Engineer: The target is a type II toxin-antitoxin system PemK/MazF family toxin from a Campylobacteraceae bacterium: MKRIEQGDIYLVNFGRKYNSEIGKIRPAVIVQHDMLNRTLPHVRYKGVLVVPLTTDDVITEYKITVSKRENLHKDSFIIANWICTIDYTHILFEKGRLTKLRAQEIEELKKRICALM

The starting nanobody, numbered sequentially, is: QVQLVESGGGPVEAGGSLRLSCAASGRTSSIEEMAWFRQAPGKEREFLSVLQFAVPWTSIADSVKGRFTMSRDPAKITVYLQMNGLKPEDTAVYYCAAGRDSNYSDRPPPDEFDDWGQGTQVTVSS

Backbone model:
Amino acid sequence: MKRIEQGDIYLVNFGRKYNSEIGKIRPAVIVQHDMLNRTLPHVRYKGVLVVPLTTDDVITEYKITVSKRENLHKDSFIIANWICTIDYTHILFEKGRLTKLRAQEIEELKKRICALM
Amino acid sequence: QVQLVESGGGPVEAGGSLRLSCAASGRTSSIEEMAWFRQAPGKEREFLSVLQFAVPWTSIADSVKGRFTMSRDPAKITVYLQMNGLKPEDTAVYYCAAGRDSNYSDRPPPDEFDDWGQGTQVTVSS
């Protein structure tokens, strides 16, 4: 089972059945704590909490900028209010990890997500 | 609004090579993906290749894999289709397309693209 960590950004297949996206595959950041990530091999339902990214630079309080780096070749924006759960098998590991958020970016994302509730 | 202009088509002998270019102008900062399609006489428009600007890889149709390669100019919104080992069955009008949103599909359908070029003719003689 491929290891995932909080802040990792992968391509994720959101699928038509989840109906949470217009697009079927999008970059997404893994937002759940690494304690949850480490338990995935030992649980039946392998849900992973993620937030999608977009390159559409629309001004919103829910958007966090992620500058291009590593395999993320265009400035992108995390849409914090689109947080959702996907199945572990929907992560496109064969495409590789695009990048990983810096610690400060993870803390900002947590603040934005918490502010939605 | 985005304008797309294809170039580099023309006649070529079987076994030869061509490099098509598609230059985008207008609101190019809104372009998320670009693709190549072709349409032979009497046939439906066929997907060839797609590139999403946010990621490093491209996707290419199985029918031309190993012969055709898509690339981009790092400095401007221009994409290329390198076509090697050309065959008479590659004769078609080649179209460039651009989309403002991407589903990151390996084979997006034509209706996912917002803007299209007028096409460039490629004719492969035996």

Analyst: All structures and binding effects here are computed, not measured.

Engineer: What do N103Y and P109R in the binder's CDR3 do?

Analyst: The starting design has no reliable pose, so neither old residue has known contacts. The modelled interface improves, making this the parent sequence. Tyr103 lies against target Lys24 and Arg26, while Arg109 finds no lasting partner. An aromatic ring plausibly suits those long, basic side chains, though the mutations aren't separated.

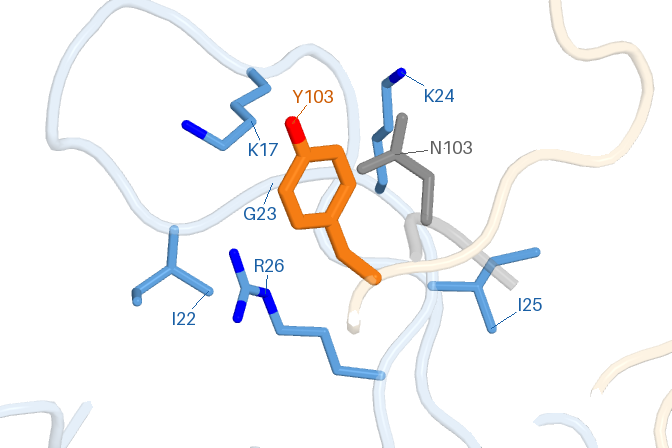
N103Y near target Lys24 and Arg26, with the old side chain gray, the new one orange and target residues blue. Here and below, any dashes link polar atoms that lie close in one sampled model; the text counts only contacts that most of the models share.

Engineer: What about E32D in CDR1, V55F in CDR2 and R107E in CDR3?

Analyst: Glu32 hydrogen-bonds to target Thr55 and forms a salt bridge with Lys74. Val55 touches target Leu11 and Leu98; Arg107 has no consistent contact. Together they improve the modelled interface and join the parent sequence. Asp32 keeps its partners, Phe55 meets Leu11 and Pro27, and Glu107 stays free. Binder Asp101 gains salt bridges to target Lys24 and Arg26. Fuller hydrophobic packing and less positive charge may both help.

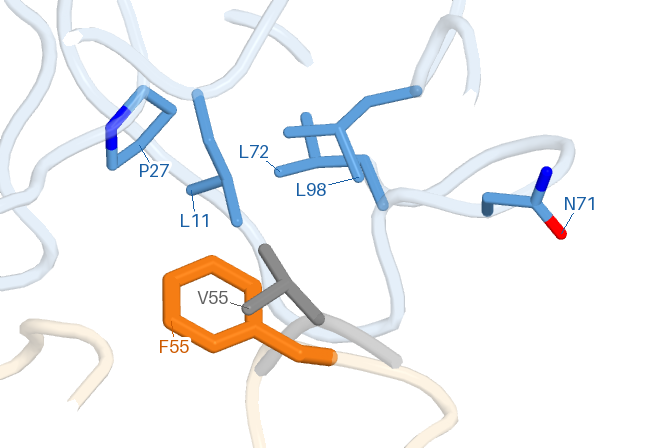
V55F beside target Leu11, Pro27 and Leu98.

Engineer: And F53L, F55M and Y103R?

Analyst: In CDR2, Phe53 grazes target His73 and Lys74, and Phe55 rests on Leu11 and Pro27. Tyr103 contacts target Lys24 and Arg26. The modelled interface deteriorates sharply, leaving no dependable pose. Aromatic packing may be missed, and Arg103 would face like charges.

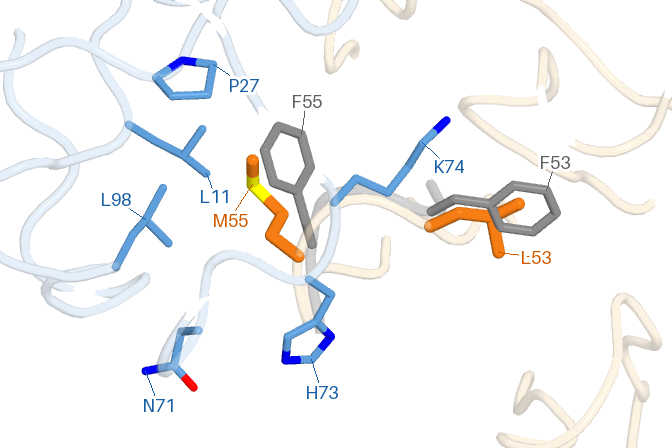
F55M and F53L near target Leu11, Pro27, His73 and Lys74.

Engineer: How do A54S and Y103W fare?

Analyst: Ala54 in CDR2 makes a backbone hydrogen bond with target His73, and Tyr103 leans on Lys24 and Arg26. There is a large deterioration in the modelled interface, and the pose becomes uncertain. Tryptophan may be too bulky, or serine's hydroxyl poorly accommodated.

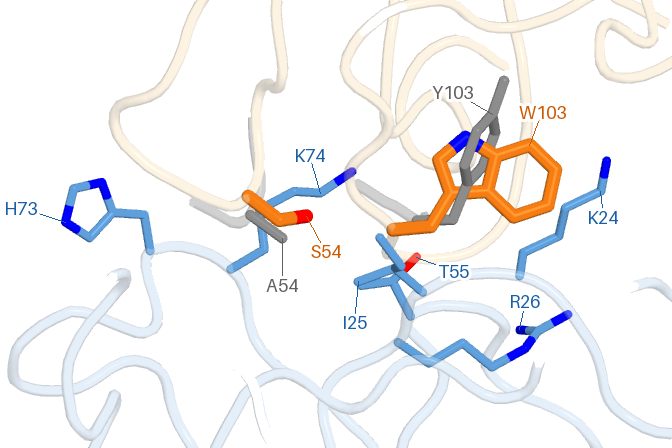
Y103W and A54S near target Lys24, Arg26, His73 and Lys74.

Engineer: Suppose F53L comes with Y103E?

Analyst: Phe53 brushes target His73 and Lys74, while Tyr103 sits against Lys24 and Arg26. The modelled interface deteriorates badly. Leu53 still brushes the same residues, and Glu103 forms salt bridges with target Lys17 and Arg26, but binder Asp101 loses Lys24. The new charge pairs may not compensate for the lost rings.

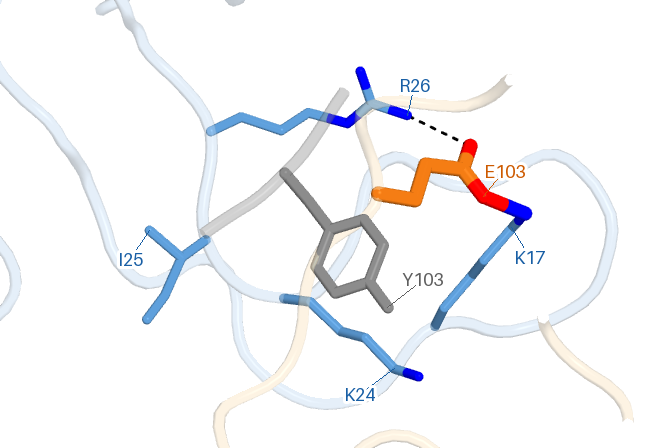
Y103E among target Lys17, Lys24 and Arg26.

Engineer: What happens with P56K and W57M in CDR2?

Analyst: Pro56 contacts target Asn71 and His73; Trp57 covers Leu11, Lys95 and Leu98. This mutant's modelled interface deteriorates greatly, with no trustworthy pose. Proline's rigidity and tryptophan's broad surface could both matter.

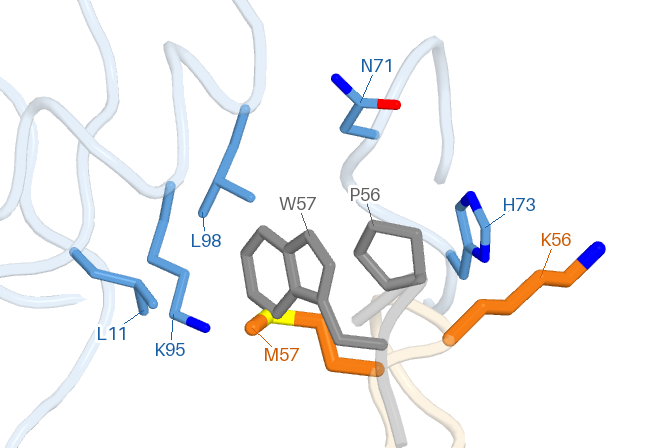
W57M and P56K laid onto the parent's pose, near target Leu11, Asn71, His73 and Lys95.

Engineer: And I31K alone, in CDR1?

Analyst: Ile31 hydrogen-bonds through its backbone to target Lys74. The modelled interface deteriorates steeply. Lys31 keeps that bond, but the pose shifts, and binder Asp101 and Tyr103 both lose target Lys24. Placing a positive charge near Lys74 is a plausible cause.

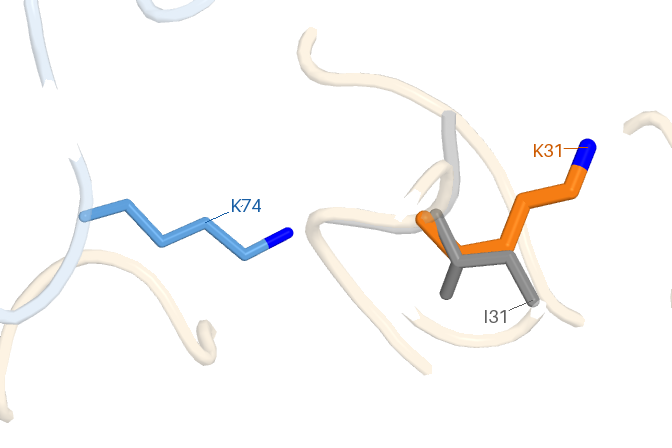
I31K beside target Lys74.

Engineer: What of D32N, F53E and Y104H?

Analyst: Asp32 engages target Thr55 and Lys74, and Phe53 skims His73 and Lys74. Tyr104 in CDR3 lies on target Leu11, Ile25 and Lys95, hydrogen-bonding to Lys95 and, backbone to backbone, to Ile25. A severe deterioration of the modelled interface follows, without a settled pose. Neutral Asn32 cannot form the salt bridge, which may contribute.

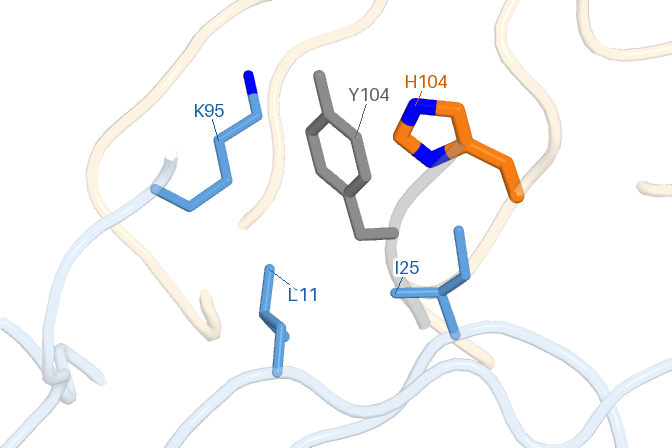
Y104H laid onto the parent's pose, near target Leu11, Ile25 and Lys95.

Engineer: How about D32Q, F53L and S102T?

Analyst: Asp32 pairs with target Thr55 and Lys74, which Phe53 lightly touches along with His73. Ser102 in CDR3 contacts target Thr55 and bonds through its backbone to Arg26. The modelled interface deteriorates considerably. Thr102 adds hydrogen bonds to target Thr54 and Thr55, and Leu53's contacts stay faint. Gln32 keeps Thr55 but loses the Lys74 salt bridge, and binder Glu112 loses its own with Lys24. Those charge pairs may outweigh the added bonds.

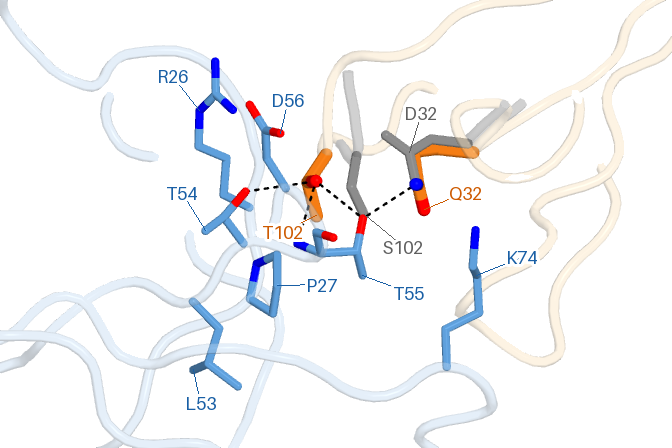
S102T and D32Q near target Arg26, Thr54, Thr55 and Lys74.

Engineer: And S29W in CDR1, with P56Y and Y103E?

Analyst: Ser29 just reaches target Lys74, Pro56 meets Asn71 and His73, and Tyr103 meets Lys24 and Arg26. Here the modelled interface deteriorates heavily. Trp29 adds little, and Tyr56 keeps only His73. Glu103 forms salt bridges with target Lys17, Lys24 and Arg26, while binder Asp101 loses its own, suggesting the acids compete for partners.

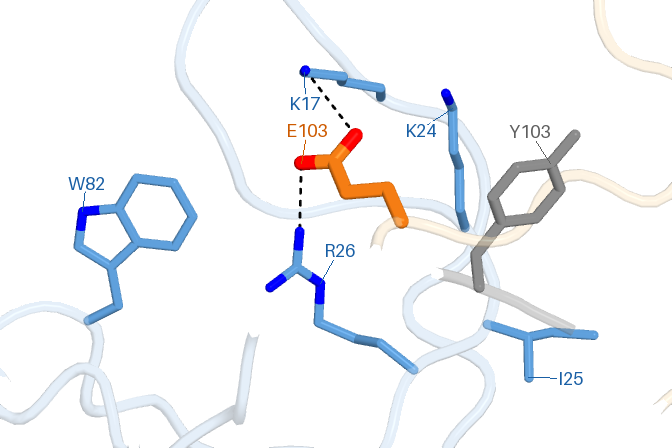
Y103E near target Lys17, Lys24 and Arg26.

Engineer: What comes of F53W, S102H and Y104Q?

Analyst: Phe53 skirts target His73 and Lys74, Ser102 contacts Arg26 and Thr55, and Tyr104 spans Leu11, Ile25 and Lys95. The modelled interface deteriorates drastically. The pose moves: Trp53 grazes only His73, His102's backbone bonds to Lys24, and Gln104 drifts toward the target loop around Ser20, losing the Ile25 backbone bond. Histidine's bulk may displace CDR3.

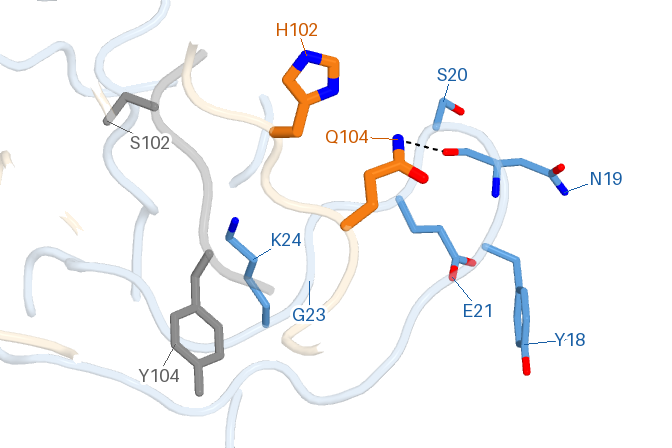
Y104Q and S102H, with the old binder laid onto the new pose, near target Tyr18, Ser20 and Lys24.

Engineer: What about I31D, A54T and S102L?

Analyst: The old residues make backbone bonds to target Lys74, His73 and Arg26 respectively, and Ser102 also touches Thr55. The mutations bring a major deterioration in the modelled interface, and no clear pose remains. Larger side chains at 54 and 102 may crowd these close approaches.

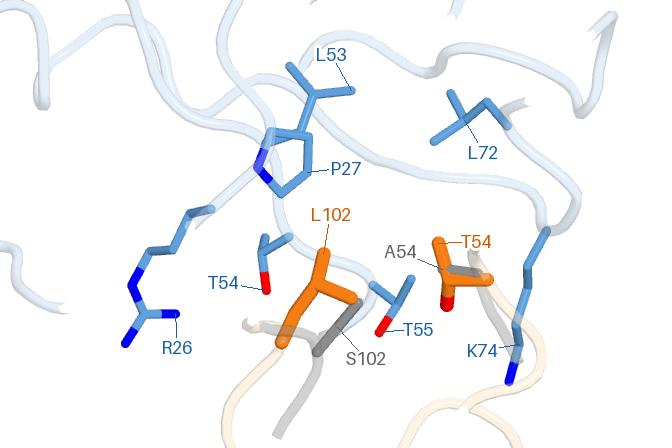
A54T and S102L near target Arg26, Thr55 and Lys74.

Engineer: And Y104A alone?

Analyst: Tyr104 packs against target Leu11, Ile25 and Lys95, with hydrogen bonds to Lys95 and Ile25's backbone. The modelled interface improves, and Ala104 enters the parent sequence. Only its backbone bond to Ile25 remains. Binder Trp57 moves from Leu11 and Leu98 onto Ile25, and binder Ser29 gains a backbone bond to Lys74. Similar shifts occur in poorer mutants, so contacts don't fully explain this. Perhaps a small side chain eases crowding while preserving the backbone pairing.

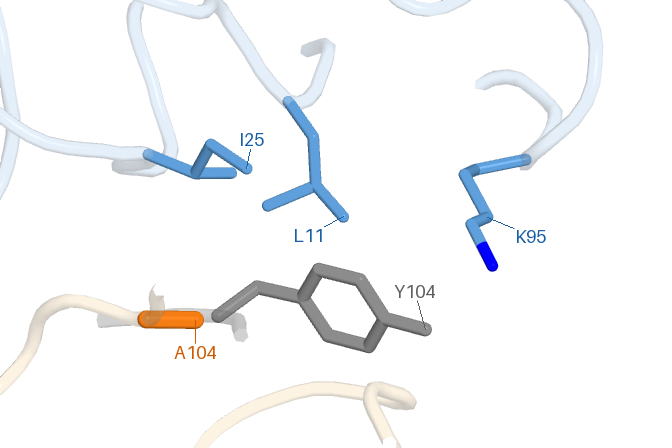
Y104A beside target Leu11, Ile25 and Lys95.

Engineer: How do F55L, Y103T and S105G fare?

Analyst: Phe55 rests on target Leu11 and Pro27. Tyr103 now contacts Lys17, Lys24 and Arg26, and Ser105 in CDR3 brushes Lys24. The modelled interface deteriorates sharply, and the pose is unresolved. Lost aromatic packing is again a candidate, as is glycine's flexibility.

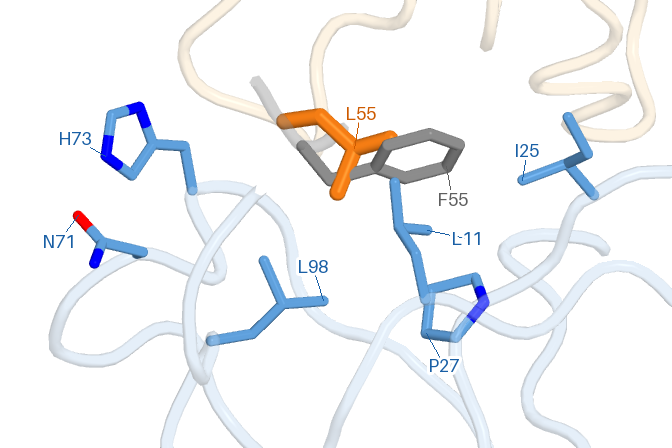
F55L near target Leu11, Ile25 and Pro27.

Engineer: And Q52N in CDR2, with S102G and D106Y in CDR3?

Analyst: Gln52 and Asp106 have no persistent target contacts; Ser102 now touches and hydrogen-bonds to target Thr54 and Thr55. The result is an improved modelled interface, so all three are kept. Asn52 stays free, Gly102 only grazes target Pro27 and Thr55, and Tyr106 settles on Ile25. Added hydrophobic contact and more room at 102 could each contribute.

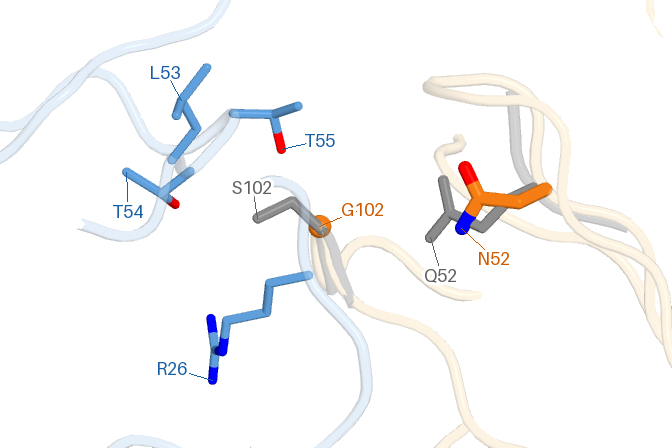
S102G and Q52N near target Arg26, Thr54 and Thr55.

Engineer: Which design is best overall?

Analyst: That mutant, whose modelled interface is confident and greatly improved over the start: QVQLVESGGGPVEAGGSLRLSCAASGRTSSIDEMAWFRQAPGKEREFLSVLNFAFPWTSIADSVKGRFTMSRDPAKITVYLQMNGLKPEDTAVYYCAAGRDGYASYEPRPDEFDDWGQGTQVTVSS

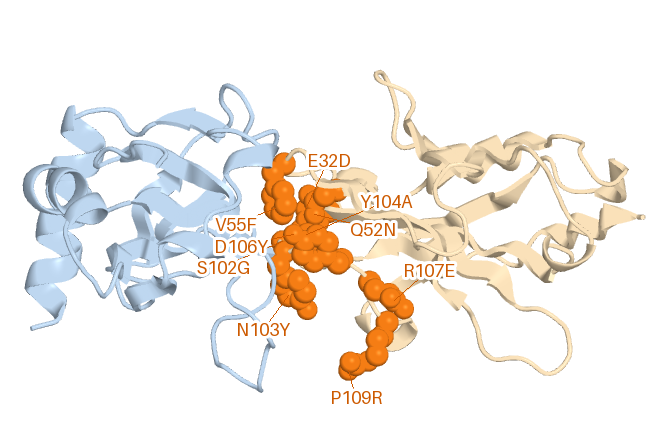
The final complex, with the target pale blue, the binder pale orange and side chains that differ from the start as orange spheres.

Engineer: What does this target want from a binder?

Analyst: The predictions favor aromatic side chains on its strands and neighboring helix: binder Phe55 on Leu11 and Pro27, Trp57 on Ile25 and Lys95, Tyr103 on Lys24 and Arg26, and Tyr106 on Ile25. They favor acids opposite its lysines, with binder Asp32 at Lys74 and Glu112 at Lys24. Backbone bonds join binder Ser29 and Ile31 to Lys74, Ala54 to His73 and Ala104 to Ile25, while Pro56 rests on Asn71 and His73.

They also favor small residues at binder positions 54, 102 and 104, and disfavor lysine at 31, neutralizing Asp32, or replacing Phe53, Phe55, Pro56, Trp57 or Tyr103. Only I31K and Y104A are isolated, so the other preferences are inferred from combined mutations.